Nanobody design against an Actinomycetes DUF3263 domain-containing protein

The starting design was a 126-residue nanobody whose binding loops sat across a loop and a helix of the target, a DUF3263 domain-containing protein from Actinomycetes. All structures and outcomes here came from computed predictions, not measurements.

Target sequence: MEHIPAPRDGDEPAPPAAAEPALSEREQQILAFEQKWWKHAGAKEQAIRDTFELSSTRYYQLLNALLDNPAALAHDPVLVGRLRRLRSTRARTRRR

Starting nanobody: QVQLVESGGGLVQAGGSLRLSCAASGRTTDDYAIGWFRQAPGKEREIVGAIRLNLDNPYYADSVRGRVTISRDYAQNTVYLQMNSLKPEDTAVYYCAAYDYSSPNSSVDEDEFDYWGQGTQVTVSS

Predicted structure:
């Protein structure tokens, strides 16, 4: 009897290192949208609904995930760097 | 803490040009937005234009579009407002203002601006 063990599922190859998928069109539009100026409170949230057909909550969930994507940093390093710093600053200034 | 000092105001004839300067001192890093506001006698203060340091995307109010340019001299910590084709309705006290980009809003609402200069008078005669 041969010593041929059954294949195991735990030996999946690692994905190619750090090959970043290109940003989707929506993801690129979100980054461009973050560069805009707003005239008053609420204007951004209305424009999110009009532009993306998203709630503010879903938009910011997508943005937060996008800021952790290396492809976003490569696409617009100055903007993404600033937004990451803003996120970090708010975390430090929150009440415990 | 940021201190802002405007200069370059004065009297100019209609059709003329004037360059205002906003000298910043203190912690003026790449994380600040700088705005120019103006207040004519008896009117509310209004945005003229704004720039985020290190982003090439300035804002200009419709009332001045095509007639003003905001630029900066990073080495001197100075932001300029170049105004051309001046009209008597441009007569106002002009203020330089700033806020820390750690605010989540990219806004030209004056309530977002934490630091203000003393203002410089611009008078445009006919």
């Amino acid at each position: 009897m041969e010593h041929i063990p059954a294949p195991r599922d735990g030996d999946e190859p690692a994905p190619p290192a750090a090959a970043e998928p290109a940003l989707s069109e929506r993801e690129q539009q979100i980054l461009a949208f973050e560069q805009k100026w707003w005239k008053h409170a609420g204007a951004k949230e209305q424009a999110i609904r009009d532009t993306f057909e998203l709630s503010s909550t879903r938009y910011y969930q997508l943005l937060n995930a996008l800021l952790d994507n290396p492809a976003a940093l490569a696409h617009d390093p100055v903007l993404v760097g600033r937004l990451r710093r803003l996120r970090s600053t708010r975390a430090r200034t929150r009440r415990r | 803490q940021v201190q802002l000092v405007e200069s370059g105001g004065g009297l100019v004839q209609a059709g003329g040009s004037l360059r205002l300067s906003c000298a910043a001192s203190g912690r003026t890093t790449d994380d600040y937005a700088i705005g120019w506001f103006r207040q004519a006698p008896g009117k509310e203060r209004e945005i003229v234009g704004a720039i985020r340091l290190n982003l090439d995307n300035p804002y200009y109010a419709d009332s001045v579009r095509g007639r003003v340019t905001i630029s900066r001299d990073y080495a001197q910590n100075t932001v300029y407002l170049q105004m051309n084709s001046l009209k008597p309705e441009d007569t106002a006290v002009y203020y330089c203002a700033a806020y820390d980009y750690s605010s989540p809003n990219s806004s030209v609402d004056e309530d977002e601006f934490d630091y203000w200069g003393q203002g410089t008078q611009v008078t445009v005669s006919s």

Numbering runs sequentially along each chain, without an antibody scheme. Binder Ala50, Arg52 and Tyr59 in CDR2 and Val108 in CDR3 surrounded target Trp37, while binder residues 106 to 108 hydrogen-bonded to the backbone of target Trp38. On the helix, target Arg82 and Arg85 formed salt bridges with Asp31 of CDR1.

1. Ser106Lys and Val108Ser, in CDR3, ranked worse than the start, which remained the parent sequence. Both original residues had made backbone hydrogen bonds with target Trp38, and the valine had rested against target Trp37 and Lys39. The variant could not be placed reliably, perhaps because it lost nonpolar surface and added positive charge near target lysines.

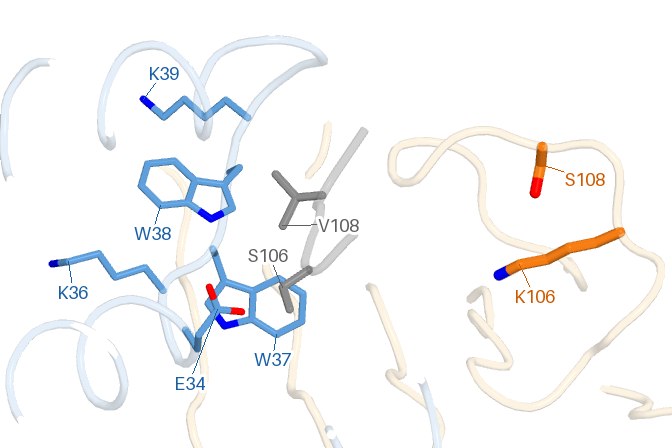
Ser106Lys and Val108Ser on the parent pose near target Trp37, Trp38 and Lys39, with old side chains gray, new ones orange and target residues blue. In every panel, a dashed line is a polar contact in that particular model; some don't hold up in repeat predictions, and the text doesn't count them.

2. With Leu53Phe and Asn54Leu in CDR2, predicted affinity rose sharply, giving a new parent sequence. Position 53 made no lasting contact either way. Leu54, however, settled against target Val78 and Arg82, which asparagine had only grazed, suggesting that this patch suited a nonpolar side chain.

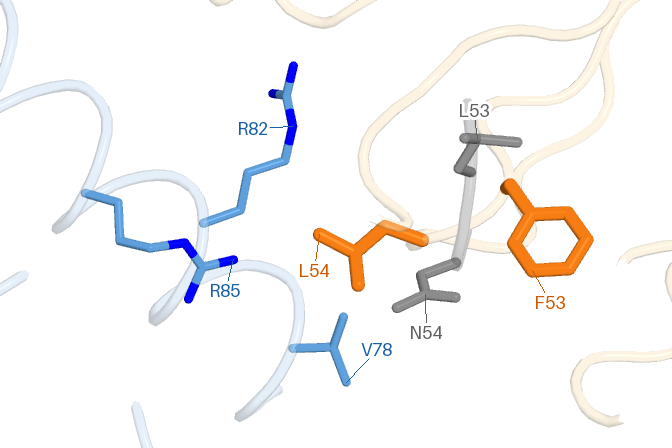
Leu53Phe and Asn54Leu with target Val78, Arg82 and Arg85.

3. Leu54Gln, Leu55Ile and Ser103Thr ranked far worse and were dropped. Binder Ile55 still met target Leu79 and Arg82, and Thr103 in CDR3 stayed peripheral. Polar Gln54 merely brushed the patch that leucine had covered, a loss that apparently outweighed new polar bonds elsewhere.

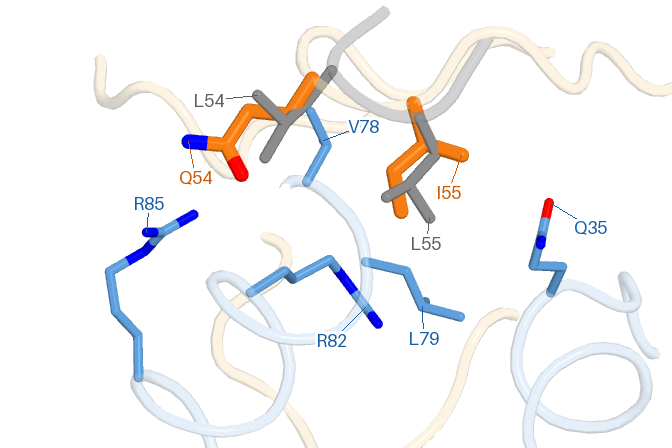
Leu54Gln and Leu55Ile with target Val78, Leu79 and Arg82.

4. Arg52Lys and Ser103Phe left predicted binding essentially unchanged, so the parent sequence stood. The pose shifted, and Lys52 avoided the arginine's closeness to positively charged target Arg82. Phe103 reached a largely hydrophobic target surface including Tyr60, Leu63, Leu67, Leu83 and Leu86. These contacts did not explain the lack of gain.

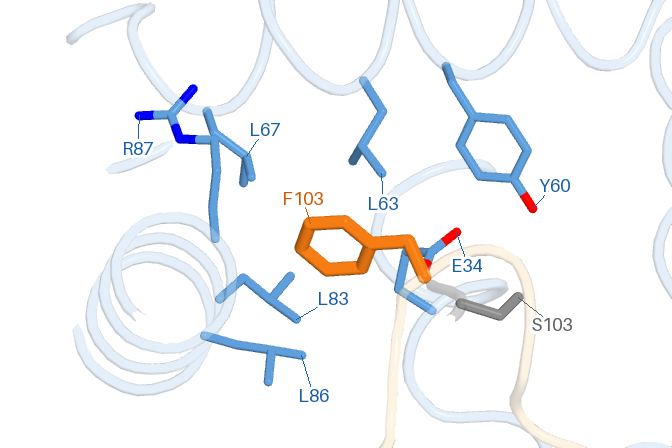
Ser103Phe in the variant's pose, with target Tyr60, Leu63, Leu67, Leu83 and Leu86.

5. Arg52Trp and Pro58Trp, in CDR2, were predicted to impair binding severely and were discarded. Arg52 had lain against target Trp37 and Arg82, with Pro58 at the edge of that tryptophan. No dependable pose emerged, possibly because two bulky rings crowded the site.

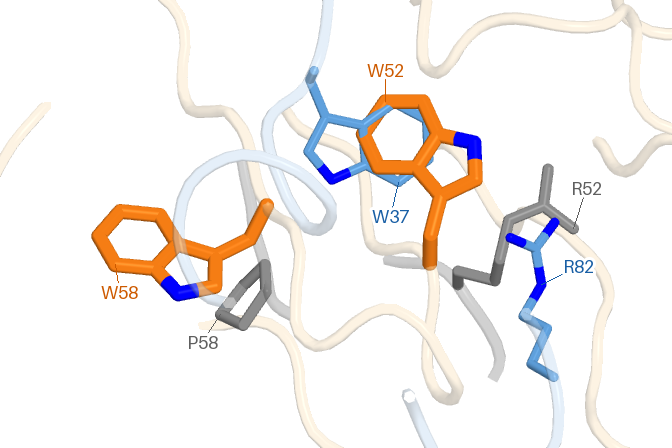
Arg52Trp and Pro58Trp on the parent pose, with target Trp37 and Arg82.

6. The CDR3 mutations Asp100Arg, Ser103Leu and Pro104Ala improved predicted binding and entered the parent sequence. Where serine had hardly reached the target, Leu103 leaned on target Leu86 and Arg87, its backbone hydrogen-bonding to target Lys44. Arg100 made only glancing contact, and Ala104 gave up proline's contact with target Arg90. Leucine was the likeliest contributor, though it was not tested alone.

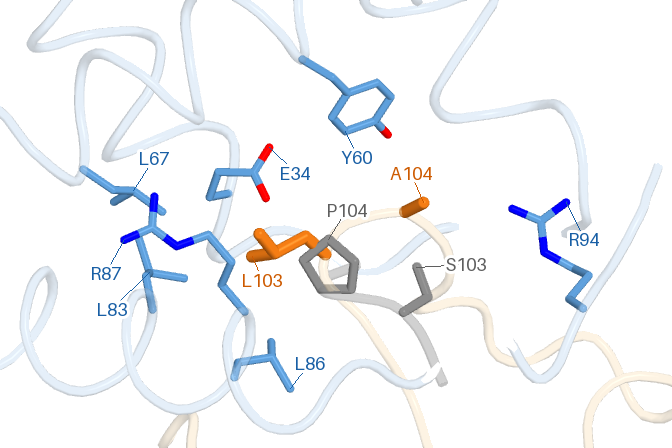
Ser103Leu and Pro104Ala in the variant's pose, with target Tyr60, Leu86 and Arg87.

7. Predicted affinity fell steeply with Tyr59Arg and Ser102Arg, and neither was kept. Tyr59 had flanked target Trp37, and Ser102 had met target Arg90. The variant had no trustworthy placement; the arginine-rich target helix may have repelled the added charge.

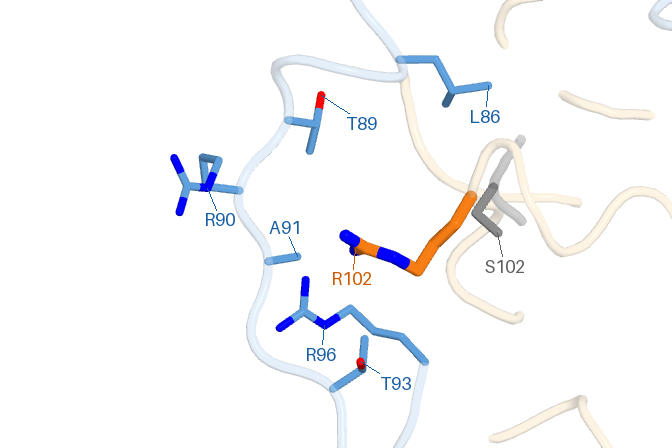
Ser102Arg with target Leu86, Thr89 and Arg90.

8. Leu54Trp, Leu55Asp and Val108Phe were far inferior by the score and were set aside. Both new rings found contacts, Trp54 along the target helix and Phe108 on the target loop. Asp55 only skimmed target Arg82, however, and binder Asp56 lost its salt bridge to that residue. Extra bulk seemingly could not compensate for a disturbed CDR2.

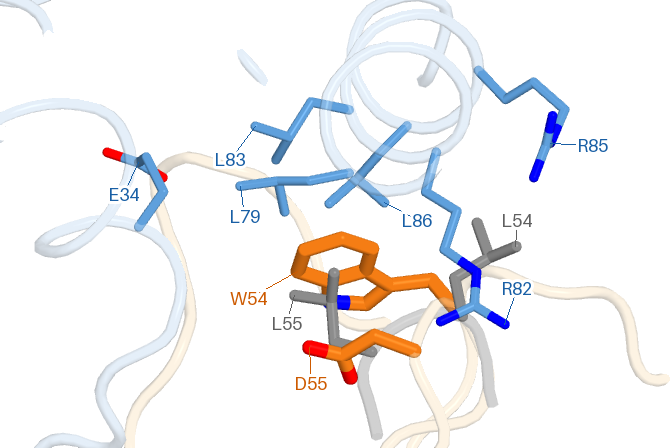
Leu54Trp and Leu55Asp with target Leu79, Arg82, Leu83 and Leu86.

9. Asp30Thr and Asp31Ile, in CDR1, greatly reduced predicted binding, leaving the parent sequence in place. Asp30's salt bridge to target Arg85 disappeared, as did Asp31's contact with target Thr89, and binder Leu103 lost its helix packing. Negative charge probably suited this basic stretch of the target.

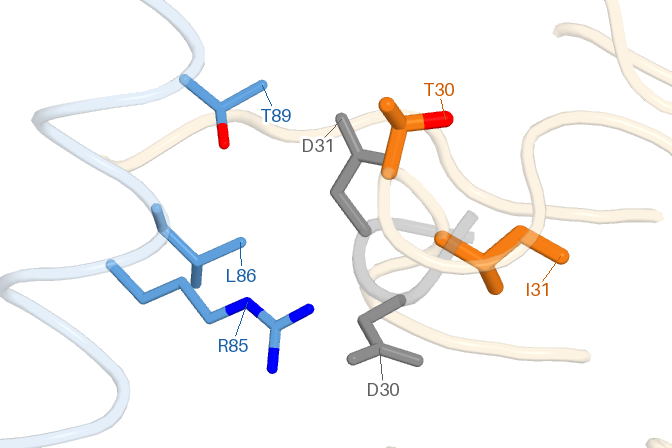
Asp30Thr and Asp31Ile with target Arg85, Leu86 and Thr89.

10. The round combining Ala33Ser in CDR1 with Ala50Val in CDR2 ranked far worse and was not carried forward. Position 33 still grazed target Trp37 and position 50 still pressed against it, so the contacts offered no explanation.

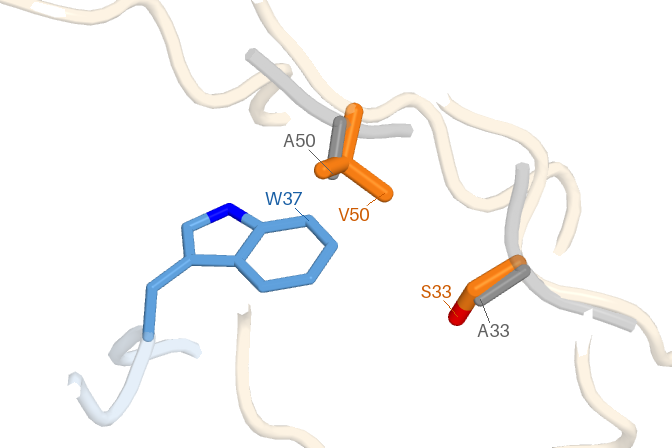
Ala33Ser and Ala50Val beside target Trp37.

11. Asp31Phe, Leu103Pro and Ser106Gly lowered predicted affinity sharply and were rejected. Gly106 kept the backbone bond to target Trp38, but Phe31 found no stable partner. Proline, lacking an amide hydrogen, lost the bond to target Lys44, along with leucine's packing. Binder Asp30 also lost its salt bridge, so several losses may have added up.

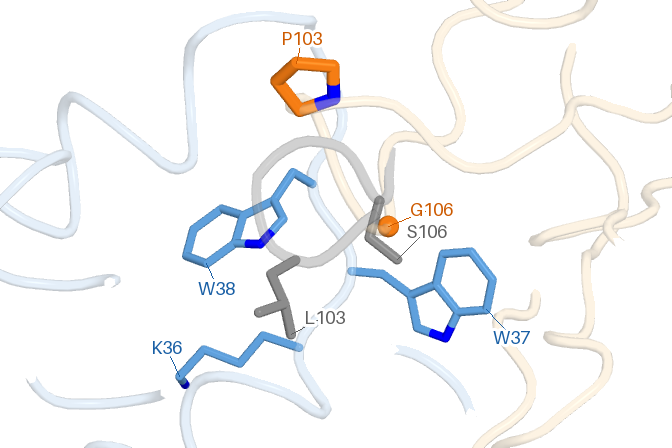
Leu103Pro and Ser106Gly in the variant's pose, with target Lys36, Trp37 and Trp38.

12. Leu54Phe and Tyr59Asp ranked far below the parent sequence, which was retained. Position 54 moved from target Arg85 and Leu86 to target Val78 and Arg82, and binder Asp56 lost its salt bridge. Asp59 still met target Trp37, but a carboxylate was presumably a poorer partner for that ring than tyrosine.

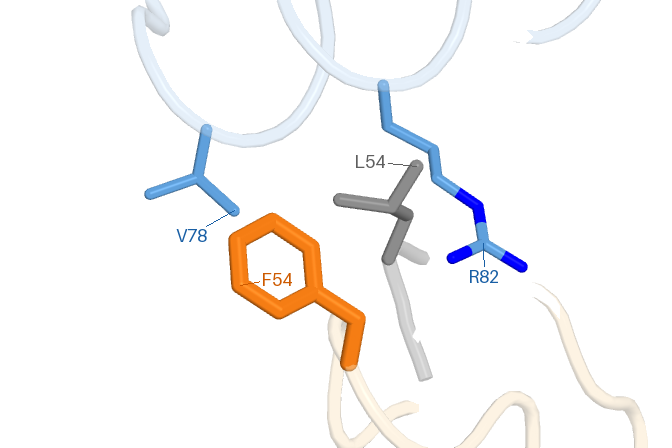
Leu54Phe in the variant's pose, with target Val78 and Arg82.

13. Predicted binding was reduced by Asp31Ser and Arg52Lys, so both were left behind. Ser31 kept the contact with target Thr89 but removed a negative charge. Lys52 hydrogen-bonded to the backbone of target Lys36, whereas arginine had also reached target Gln35. The Asp56 salt bridge from the binder vanished too, and any of these changes could have mattered.

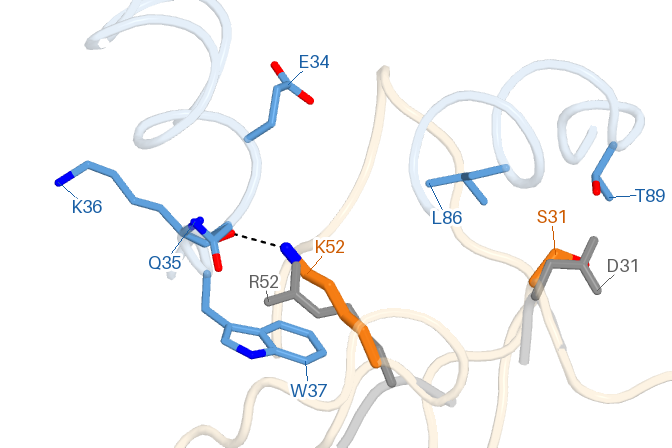
Asp31Ser and Arg52Lys with target Gln35, Lys36, Trp37 and Thr89.

14. Ala33Leu and Pro58Thr were superior by the score and joined the parent sequence. Both positions had been on the fringe of target Trp37. Now the longer Leu33 lay against it and the Thr58 backbone hydrogen-bonded to it. This closer enclosure plausibly outweighed polar bonds lost elsewhere, including binder Asp56's salt bridge.

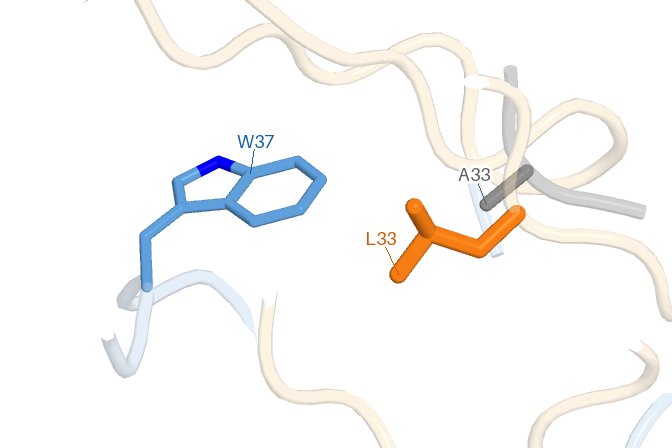
Ala33Leu beside target Trp37.

15. With Asp56Gln and Val108Arg, predicted affinity fell a long way, and the parent sequence stayed. Asp56 had only brushed target Arg82, while Val108 had held target Trp37 and the Trp38 backbone. No reliable pose was found, perhaps because a long, charged side chain fitted poorly in valine's place.

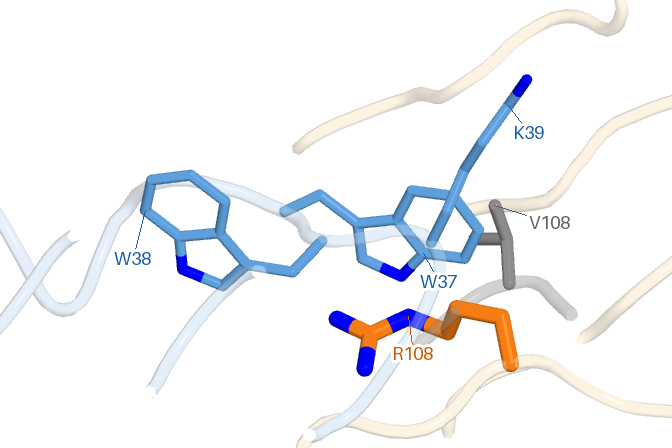
Val108Arg with target Trp37, Trp38 and Lys39.

16. Leu54Thr and Ser107Thr were predicted to impair binding and were not adopted. Thr107 preserved serine's contacts with target Trp38 and His40. The shorter Thr54 kept target Arg82 and Arg85 but no longer reached target Leu86, the likelier source of the decline.

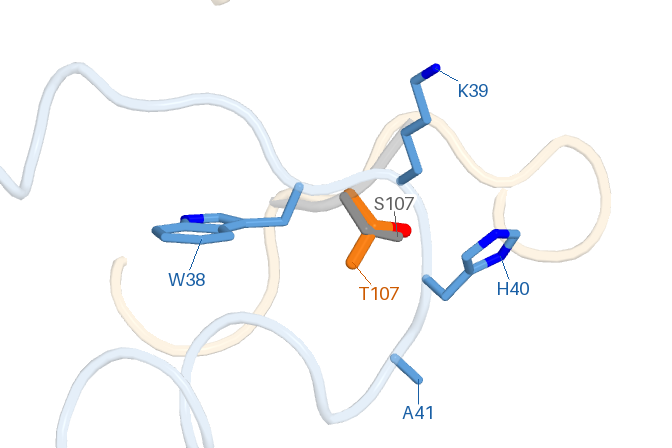
Ser107Thr with target Trp38, Lys39 and His40.

17. Phe53Leu and Asp56Gln, in CDR2, ranked better and were kept. The restored Leu53 made no persistent contact, whereas Gln56 lay against target Arg82 and hydrogen-bonded to it. Binder Arg72 no longer sat near that like charge, and binder Asp109 gained a bond to the backbone of target Ala41. In hindsight, this pointed toward Val108Arg as the problem in round 15.

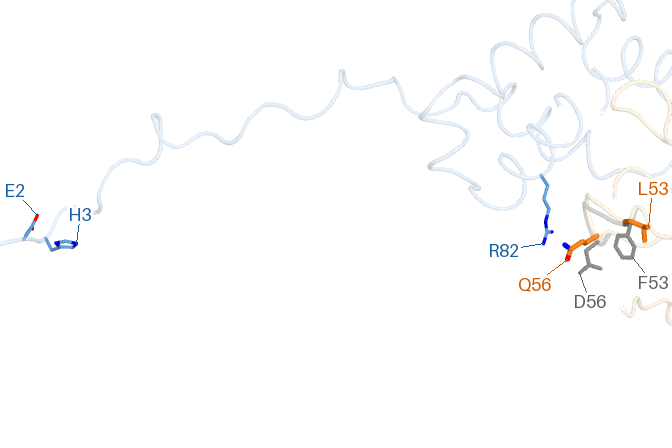
Phe53Leu and Asp56Gln with target Glu2, His3 and Arg82.

The round 17 design was the best overall, ranking far above the start with a confidently predicted interface. It carried Ala33Leu, Asn54Leu, Asp56Gln, Pro58Thr, Asp100Arg, Ser103Leu and Pro104Ala.

Final nanobody: QVQLVESGGGLVQAGGSLRLSCAASGRTTDDYLIGWFRQAPGKEREIVGAIRLLLQNTYYADSVRGRVTISRDYAQNTVYLQMNSLKPEDTAVYYCAAYRYSLANSSVDEDEFDYWGQGTQVTVSS

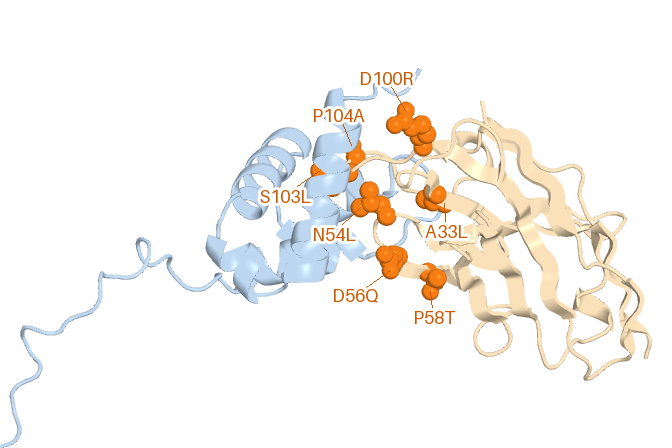
The final complex, with the target pale blue, the binder pale orange and side chains that differ from the start as orange spheres.

So what did this target want? At its loop, the predictions favored enclosing target Trp37 with binder Leu33, Ala50, Arg52, Tyr59 and Val108, a mostly nonpolar or aromatic set, supported by backbone hydrogen bonds from binder Thr58, Val108 and Asp109. On its helices, they favored leucines at binder positions 54 and 103, both reaching target Leu86, a hydrogen-bonding side chain at 56 for target Arg82, and aspartates at 30 and 31.

They disfavored polar or aromatic replacements for binder Leu54, proline at 103, charge at 59, replacement of Val108, and extra bulk at 50 or 52. Because every round combined mutations, each of these single-position preferences remained an inference.